Designing an antibody Fv against a bacterial HD domain protein

The target is a bacterial HD domain-containing protein, or possibly one domain of it: MSALYTLQAGDPWQRREVARALPRLAEIAPPLREQAVTAWASAWLSSTHSTLEEMPYSLQAPDYRLLDHTNEVADTGILLADYAWEHWGVALDQDTLLAALLLHDIDKALLYTRDGDAVVADRTRAGLPHGVLGAMLLKEASLPDRVVALVGTHTTTSPVRTEGPEAWVLHYADLFACDHAFGQAEGTVPFFQRV

The starting binder is an antibody Fv with heavy and light variable domains: VH: EVKLVESGGGLVKPGGSLKLSCTASGITLALRGMSWVRQIPEKRLEWVASILVLGETNYPDSVKGRFTISRDNVRNILYLQMSSLRSEDTALYYCARVPPLDYWGQGTLVTVSS VL: DIVMTQAAFSNPVTLGTSASISCRSTKSLLNSYGNNNLYWYLQKPGQSPQLLIYQVSNLYSGVPDRFSSSGSGTDFTLRISRVEAEDVGVYYCAQLFPKPYTFGGGTKLEIK

The predicted pose of the binder on its target:
């Protein structure tokens, strides 16, 4: 049986490297924080990438790093949540939101690899859509069902959306970061120009 | 892990001043709204100050003009400057993360007594 | 200011049975944006308050599913379906929008 990934905690140094790369993880309470670190360690150590920093975000923008995207989305989502609270009285579960923000693209560590300077699809994960592979990993890492659902349905093409403010905060924070990155890459169309 | 530790409490005479600190780790105060909430022992919780991400501050009438919330985003420390203290300000003072007040420190005791 | 009112003590309960705690506000907690701003906190002996329920009925992460809450307008109820010894403490309801934030006087959970 071919494994898509190996669920593994990582050693203390590997866990420290995940925490260093994703500083907002420290803002999540245990046990959720430890589950998120385990999920990232599993994705990273099952990937073709020797460092977390070299993981790519997408085929179309090969210089855009997965960690930069993830941290940008996390910071933007936190700011959107603050605005929604202060101006509308919208409350969120901050740990759930942060976990979803930090985990939403985790499967891209597995879905993409490099061939020279190009980013290419990893053939061992062919046929698994973005979002589905991430949700599978998170469920096996014992992430709460709401986090799994938020991640699994976050893509713009998902036929089903998770309800609630965590979902639409994640959605717009994600698109905000993507449109900046895609505007820097030739041959891409930002989300705000798509119908 | 988020950790909020209050300090600077103590005994002070009526009319005196005191500055409380809340040292934060595992959270970036520049990105969060923060509040101070006090508790008279075995009694009601009372909100006393908030600071928003962009720096706007809010106070209830009971402390407005006497208390000032501020923060040092570089050192990651939240402050409560209290002046013109009264006996009814005697309480355990907590700092707490917003939204909603979901992480609280352990509190620092302020006693205002002759 | 919105005043939040709770009884100081719950009806005593036997471990493993259910308990209910009531809260009332002097004004509707449903704001003009459609958000219902009732929150529940537990303060265990010697500890700071911990969030249980946000916006009336949403269970905060890490809180056991034996806790639930319902209500609307000005009347709210927290329920604990299978009371455990660790549930001992004081339960506060709170309204956290608009400012000033206001808290109920707390209800002490009593076990027989």
């Amino acid at each position: 049986m071919s494994a898509l990934y190996t669920l593994q905690a990582g050693d203390p140094w590997q866990r420290r490297e995940v925490a260093r790369a994703l500083p907002r993880l420290a803002e999540i309470a245990p046990p959720l924080r430890e589950q998120a670190v385990t999920a990232w360690a599993s994705a990273w150590l099952s990937s073709t990438h020797s460092t977390l920093e070299e993981m790519p975000y997408s085929l179309q923008a090969p210089d855009y790093r997965l960690l930069d995207h993830t941290n940008e989305v996390a910071d933007t989502g936190i700011l959107l949540a603050d605005y929604a609270w202060e101006h509308w009285g919208v409350a969120l579960d901050q740990d759930t939101l942060l976990a979803a923000l930090l985990l939403h693209d985790i499967d891209k560590a597995l879905l993409y690899t490099r061939d020279g300077d190009a980013v290419v699809a990893d053939r061992t994960r062919a046929g698994l859509p973005h979002g589905v592979l991430g949700a599978m990993l998170l469920k096996e890492a014992s992430l709460p069902d709401r986090v799994v659902a938020l991640v699994g349905t976050h893509t713009t093409t998902s036929p089903v959306r998770t309800e609630g403010p965590e979902a639409w905060v994640l959605h717009y924070a994600d698109l905000f970061a993507c449109d900046h990155a895609f505007g820097q890459a030739e041959g891409t169309v930002p989300f705000f120009q798509r119908v | 892990e988020v950790k909020l530790v209050e300090s600077g409490g103590g005994l002070v005479k009526p009319g005196g001043s005191l500055k409380l600190s809340c040292t934060a780790s595992g959270i970036t105060l520049a990105l969060r709204g923060m509040s101070w909430v006090r508790q008279i022992p075995e009694k009601r919780l009372e909100w006393v100050a908030s600071i928003l991400v962009l720096g706007e501050t809010n106070y209830p009438d009971s402390v407005k003009g006497r208390f000032t919330i501020s923060r040092d985003n570089v050192r990651n420390i939240l402050y409560l400057q209290m002046s013109s203290l009264r006996s009814e300000d005697t309480a355990l003072y907590y700092c707490a993360r917003v939204p909603p007040l979901d992480y609280w420190g352990q509190g620092t005791l302020v006693t205002v007594s002759s | 200011d919105i005043v939040m009112t709770q009884a100081a003590f719950s009806n005593p309960v036997t471990l493993g049975t259910s308990a209910s705690i009531s809260c009332r506000s002097t004004k509707s907690l449903l704001n003009s944006y459609g958000n219902n701003n009732l929150y529940w906190y537990l303060q265990k002996p010697g500890q700071s308050p911990q969030l249980l329920i946000y916006q009336v009925s949403n269970l905060y992460s890490g809180v056991p599913d034996r806790f639930s809450s319902s209500g609307s307008g000005t009347d709210f109820t927290l329920r604990i379906s299978r009371v455990e010894a660790e549930d001992v403490g004081v339960y506060y309801c709170a309204q956290l929008f608009p400012k000033p934030y206001t808290f109920g006087g707390g209800t002490k959970l009593e076990i027989k």

The site centers on a target helix bearing Ile78, Asp82, Trp85, Glu86 and Trp88, and the stretch that follows, from Gly89 to Asp95. A second patch runs from Arg24 to Arg33. Residues are numbered sequentially along each chain, not by an antibody convention. All structures and outcomes here are computed, and none has been confirmed by experiment.

Trial 1. The light chain takes lysine in place of Tyr39 and aspartate in place of Ser61. The tyrosine packs against target Trp85 and Ala91, and the serine hydrogen-bonds to target Asp93. Carrying both mutations, the Fv is predicted to bind far more weakly than the starting design. No reliable pose emerges. Lost aromatic packing and repulsion from Asp93 are both plausible causes.

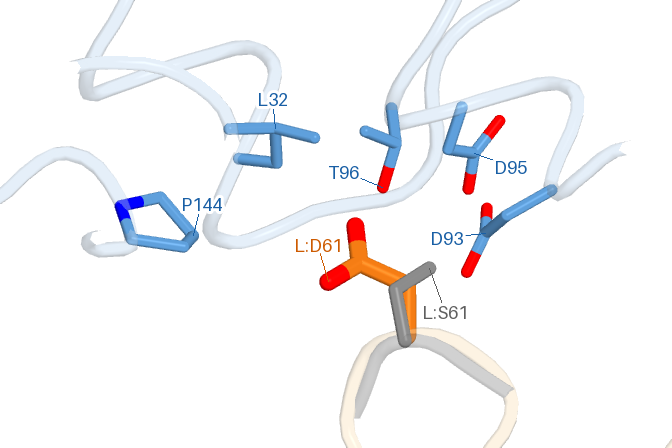
Aspartate in place of light Ser61, overlaid on the earlier pose near target Asp93 and Asp95, with the old side chain gray, the new one orange and target residues blue. Throughout, dashed lines are the polar contacts of just the one model drawn; the description keeps to bonds found in a majority of the models.

Trial 2. Arginine goes in place of heavy Thr28, which hydrogen-bonds to target Arg24, and lysine in place of light Phe97, which lies against target His87, Trp88 and Gly89. The computed binding outlook is strongly negative, and the Fv cannot be placed with confidence. The arginine may repel Arg24, while lysine is probably a poor substitute for a packed ring.

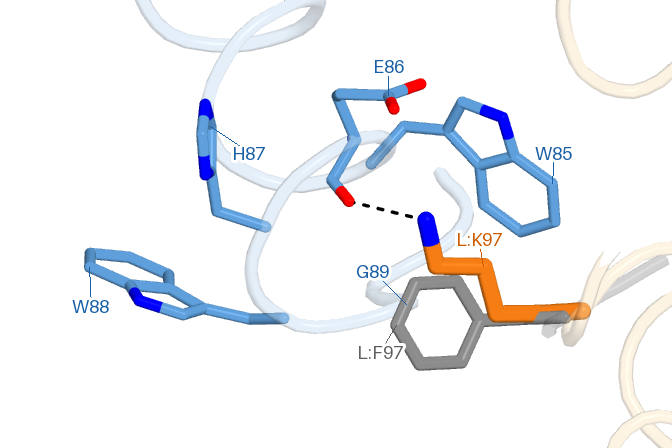
Lysine in place of light Phe97, with target His87, Trp88 and Gly89.

Trial 3. Serine is put in place of light Tyr101, which both packs on and hydrogen-bonds to target Trp85. The predicted effect on binding is unfavorable. Serine makes no consistent target contact, and several heavy chain contacts rearrange. It keeps a hydroxyl but apparently lacks the reach to use it.

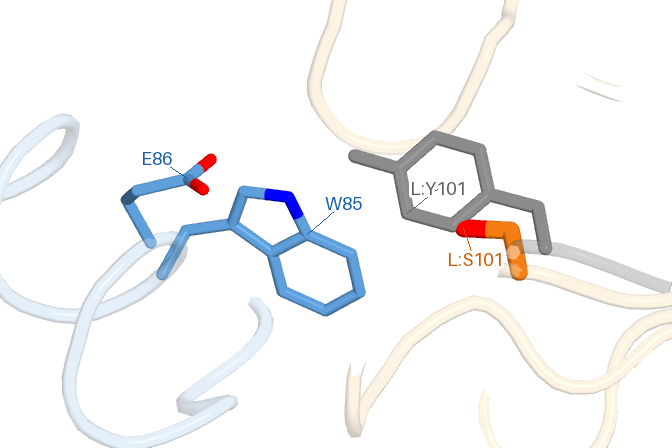
Serine in place of light Tyr101, with target Trp85 and Glu86.

Trial 4. Histidine stands in place of light Asn35, which hydrogen-bonds to the backbone of target Trp88 and touches Gly89 and Val90. This variant is expected to bind about as well as the running best. Histidine keeps the packing without the hydrogen bond, suggesting that this bond is dispensable. The mutation is not carried forward.

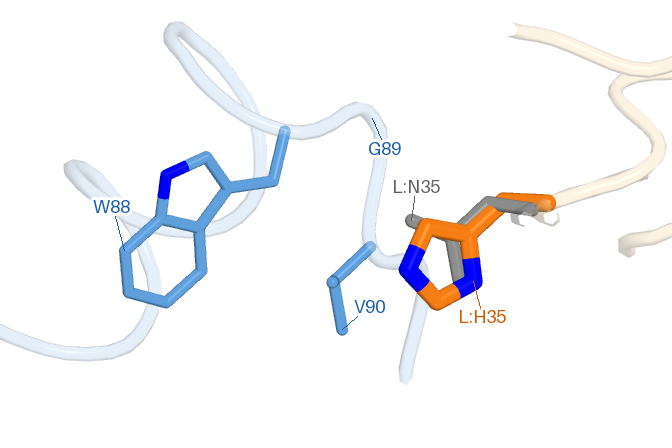
Histidine in place of light Asn35, with target Trp88, Gly89 and Val90.

Trial 5. Proline in place of heavy Thr28 is combined with methionine in place of light Phe97, altering the partners of target Arg24 and of target His87 to Gly89. The modelled outlook for binding is much poorer, with no dependable pose. Proline lacks threonine's hydroxyl and constrains the backbone, and methionine lacks a flat aromatic face. Either could be responsible.

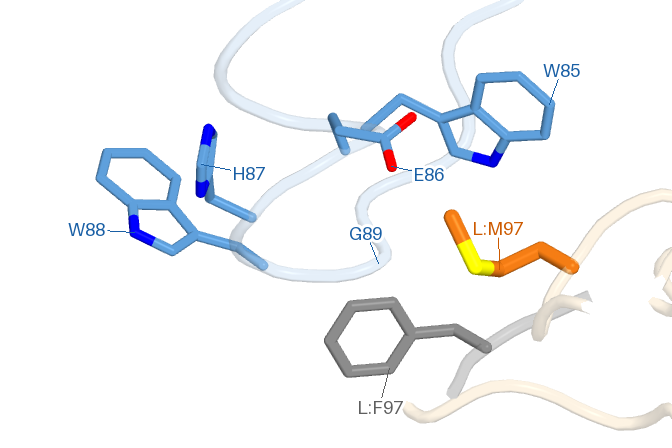
Methionine in place of light Phe97, with target His87, Trp88 and Gly89.

Trial 6. The heavy chain receives serine in place of Asp102, which only grazes target Gln94. The computed effect on binding is neutral. Serine grazes the same residue, and small gains and losses elsewhere seem to cancel. The starting design remains the running best.

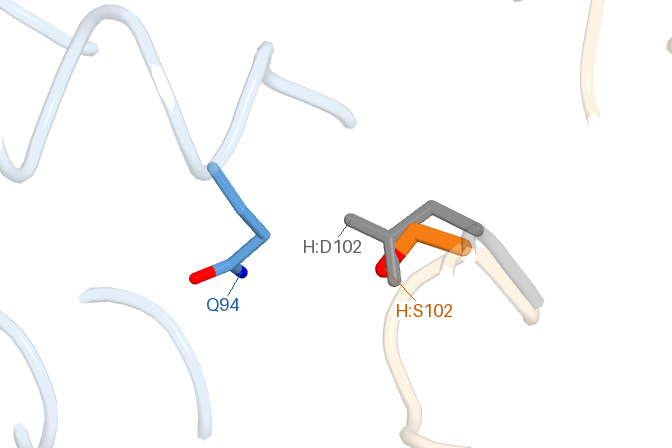
Serine in place of heavy Asp102, with target Gln94.

Trial 7. The heavy chain takes glutamate in place of Leu52, which rests on target Glu86, and methionine in place of Pro100, which rests on target Trp85. With this pair the Fv is predicted to bind more strongly, and it becomes the running best. Methionine keeps the Trp85 contact and extends to target Ala91 and Leu92, while heavy Glu1 gains a salt bridge to target Arg33. Glu52 sits near the like charge of Glu86, so the added nonpolar packing is the likelier benefit, although neither mutation is tested alone.

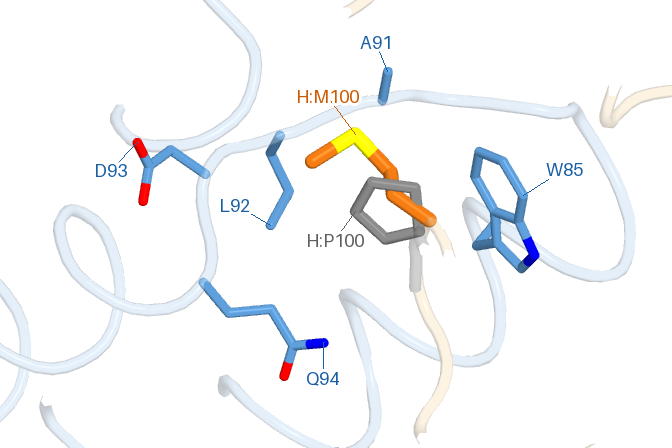
Methionine in place of heavy Pro100, with target Trp85, Ala91 and Leu92.

Trial 8. Glutamate goes in place of heavy Gly33, whose backbone hydrogen-bonds to target Asp82, and leucine in place of light Phe97, the ring against target His87 to Gly89. Prospects for binding fall sharply in the prediction. Glu33 lies near target Asp82 and Glu86, where repulsion is likely, and Leu97 touches Trp85 instead of the ring's former partners. Every replacement of Phe97 so far has fared badly, but always alongside another mutation.

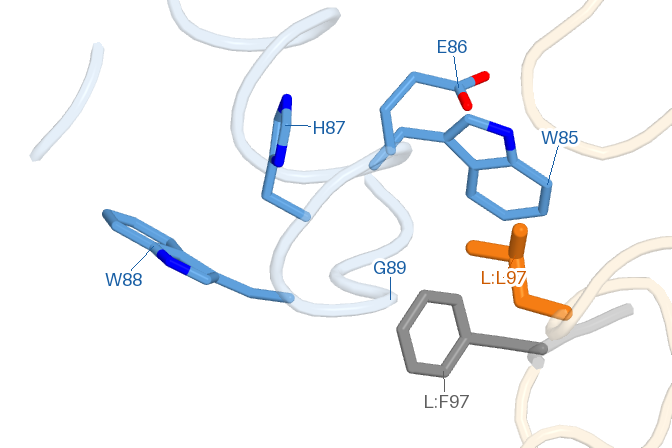
Leucine in place of light Phe97, with target Trp85, His87, Trp88 and Gly89.

Trial 9. The heavy chain has glycine in place of Glu52, beside target Glu86, and threonine in place of Val53, which packs on target Leu79 and Asp82. The modelled effect on binding is roughly neutral, so neither is kept. Glycine removes the like charge but also most of the contact. Threonine hydrogen-bonds to Asp82 and gives up Leu79. These exchanges may offset one another.

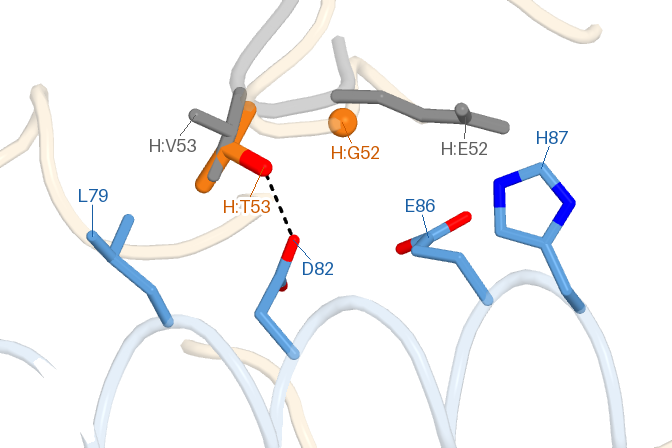
Glycine in place of heavy Glu52 and threonine in place of heavy Val53, with target Leu79, Asp82 and Glu86.

Trial 10. Tyrosine is put in place of heavy Thr28, the hydrogen-bond partner of target Arg24, and leucine in place of light Gln55, which touches target Ala91. The variant is expected to be a weaker binder than the running best. Both new residues pack on the same partners, but the hydrogen bond disappears, along with contacts elsewhere to target Asp82, Ala91 and Gln94. The new packing apparently does not repay these losses.

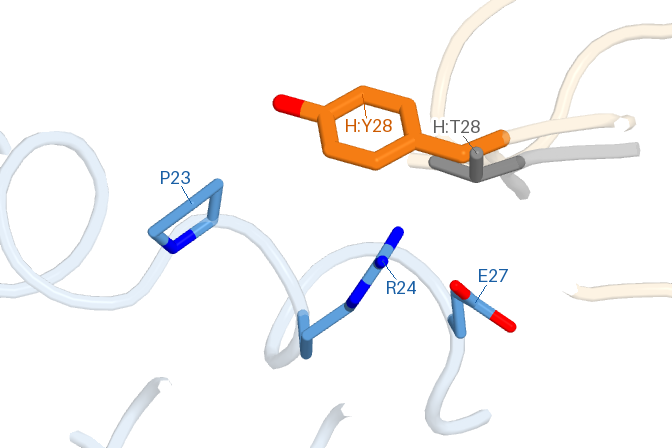
Tyrosine in place of heavy Thr28, with target Pro23, Arg24 and Glu27.

Trial 11. Proline returns in place of heavy Met100, which spans target Trp85, Ala91 and Leu92, and serine goes in place of heavy Asp102, which now hydrogen-bonds to target Gln94. The predicted binding outlook is negative. Proline reaches only Trp85, and serine makes no lasting contact. Since Ser102 was neutral earlier, losing methionine is the likelier cause, though Asp102 has more to lose in this background.

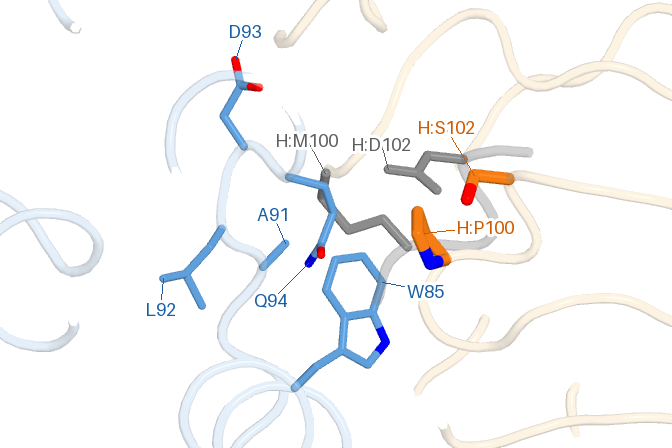
Proline in place of heavy Met100 and serine in place of heavy Asp102, with target Trp85, Ala91, Leu92 and Gln94.

Trial 12. The heavy chain takes isoleucine in place of Arg32 and arginine in place of Val98. Arg32 forms a salt bridge with target Glu27, packs on Ile78 and Asp82, and hydrogen-bonds to Gln94. Val98 touches target Trp85 and bonds to Gln94 through its backbone. The computed effect on binding is favorable, making this the running best. Ile32 packs on Ile78 and Gln94, while Arg98 forms salt bridges with Asp82 and Glu86. The pose shifts, bringing heavy Gly26 and Ile27 against target Arg33 and Ile28. Positive charge now meets the acidic pair on the helix, which plausibly helps.

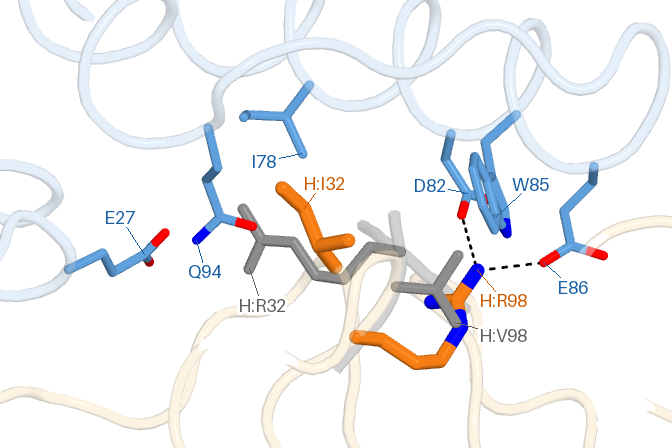
Isoleucine in place of heavy Arg32 and arginine in place of heavy Val98, with target Glu27, Ile78, Asp82, Glu86 and Gln94.

Trial 13. The light chain receives phenylalanine in place of Tyr33, which packs on target Trp88, and aspartate in place of Leu96, which packs on target Trp85. This Fv is predicted to bind far more weakly than the running best, and its pose is uncertain. Phenylalanine removes only a hydroxyl, so a charge introduced against Trp85 is the more likely culprit.

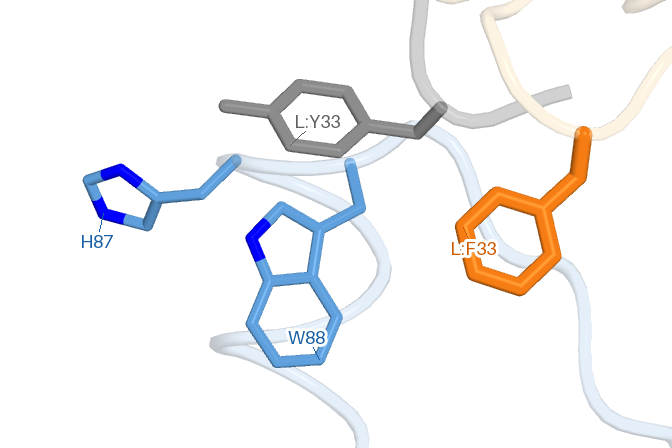
Phenylalanine in place of light Tyr33, overlaid on the earlier pose near target His87 and Trp88.

Trial 14. Arginine is restored in place of heavy Ile32, which lies against target Ile78 and Gln94. The modelled outlook for binding worsens. Arginine regains its Glu27 salt bridge and Gln94 hydrogen bond, but the new contacts of heavy Gly26 and Ile27 vanish. This single mutation shows that isoleucine is preferred when Arg98 is present, perhaps because a compact side chain lets the loop settle into the shifted pose.

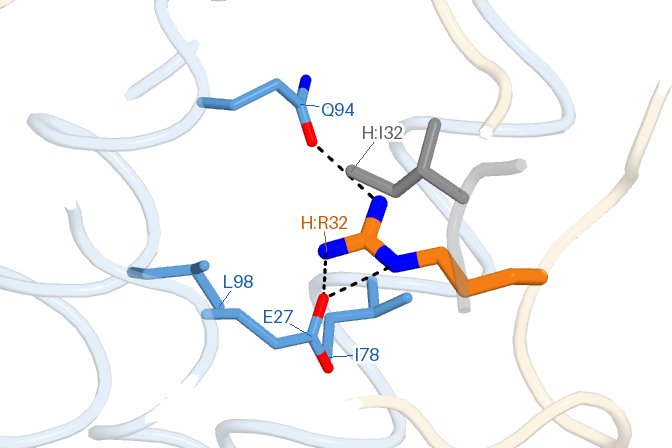
Arginine in place of heavy Ile32, with target Glu27, Ile78 and Gln94.

Trial 15. Leucine goes in place of heavy Pro99, which packs on target Trp85. The predicted effect on binding is favorable, and the mutation is kept. Leucine retains Trp85 and adds target Leu92 and Gln94, while heavy Ile32 gains target Ala81. The branched side chain probably fills nonpolar space that proline cannot reach.

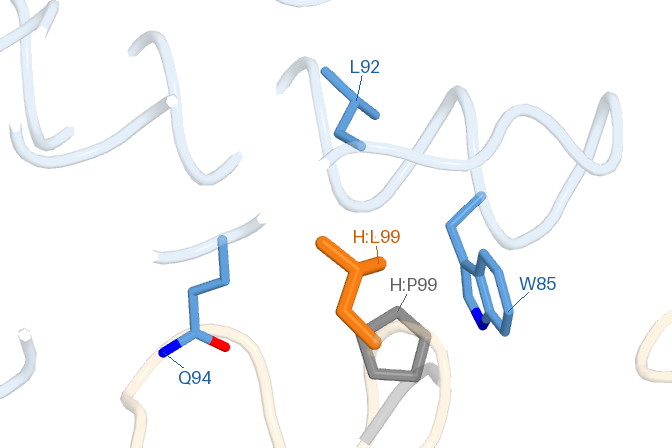
Leucine in place of heavy Pro99, with target Trp85, Leu92 and Gln94.

The best design overall comes from trial 15 and carries heavy Ile32, Glu52, Arg98, Leu99 and Met100, with the light chain unchanged. It has a confidently modelled interface and is predicted to bind far better than the start.

Its sequence is: VH: EVKLVESGGGLVKPGGSLKLSCTASGITLALIGMSWVRQIPEKRLEWVASIEVLGETNYPDSVKGRFTISRDNVRNILYLQMSSLRSEDTALYYCARRLMLDYWGQGTLVTVSS VL: DIVMTQAAFSNPVTLGTSASISCRSTKSLLNSYGNNNLYWYLQKPGQSPQLLIYQVSNLYSGVPDRFSSSGSGTDFTLRISRVEAEDVGVYYCAQLFPKPYTFGGGTKLEIK

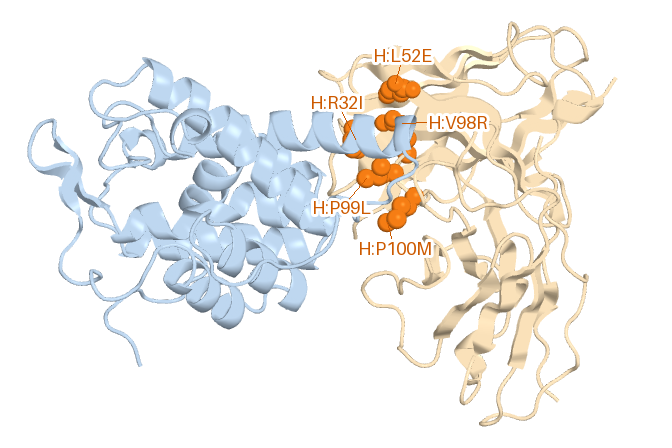
The whole final complex, with the target pale blue, the binder pale orange and side chains that differ from the start as orange spheres.

The predictions favor a binder that surrounds target Trp85 and covers neighboring Ala91 and Leu92. Leucine at heavy 99 and methionine at heavy 100 supply the nonpolar reach, supported by light Tyr39, Leu96 and Tyr101. Compact isoleucine at heavy 32 suits target Ile78, and arginine at heavy 98 complements target Asp82 and Glu86, although its contribution is never isolated. The best design also retains light Phe97 against target His87 to Gly89, heavy Thr28 beside the target's Arg24 patch, and salt bridges from heavy Arg97 to target Asp95 and light Lys99 to target Glu86.

The same predictions discourage shortening light Tyr101 or returning proline to heavy 99 or arginine to heavy 32. Less certainly, because the evidence comes from paired mutations, they argue against replacing light Phe97 or heavy Thr28, putting charges in place of the light chain residues that pack on Trp85, and adding acids at heavy 33 or light 61, which face acidic target residues. Heavy 52, by contrast, appears to tolerate an acid.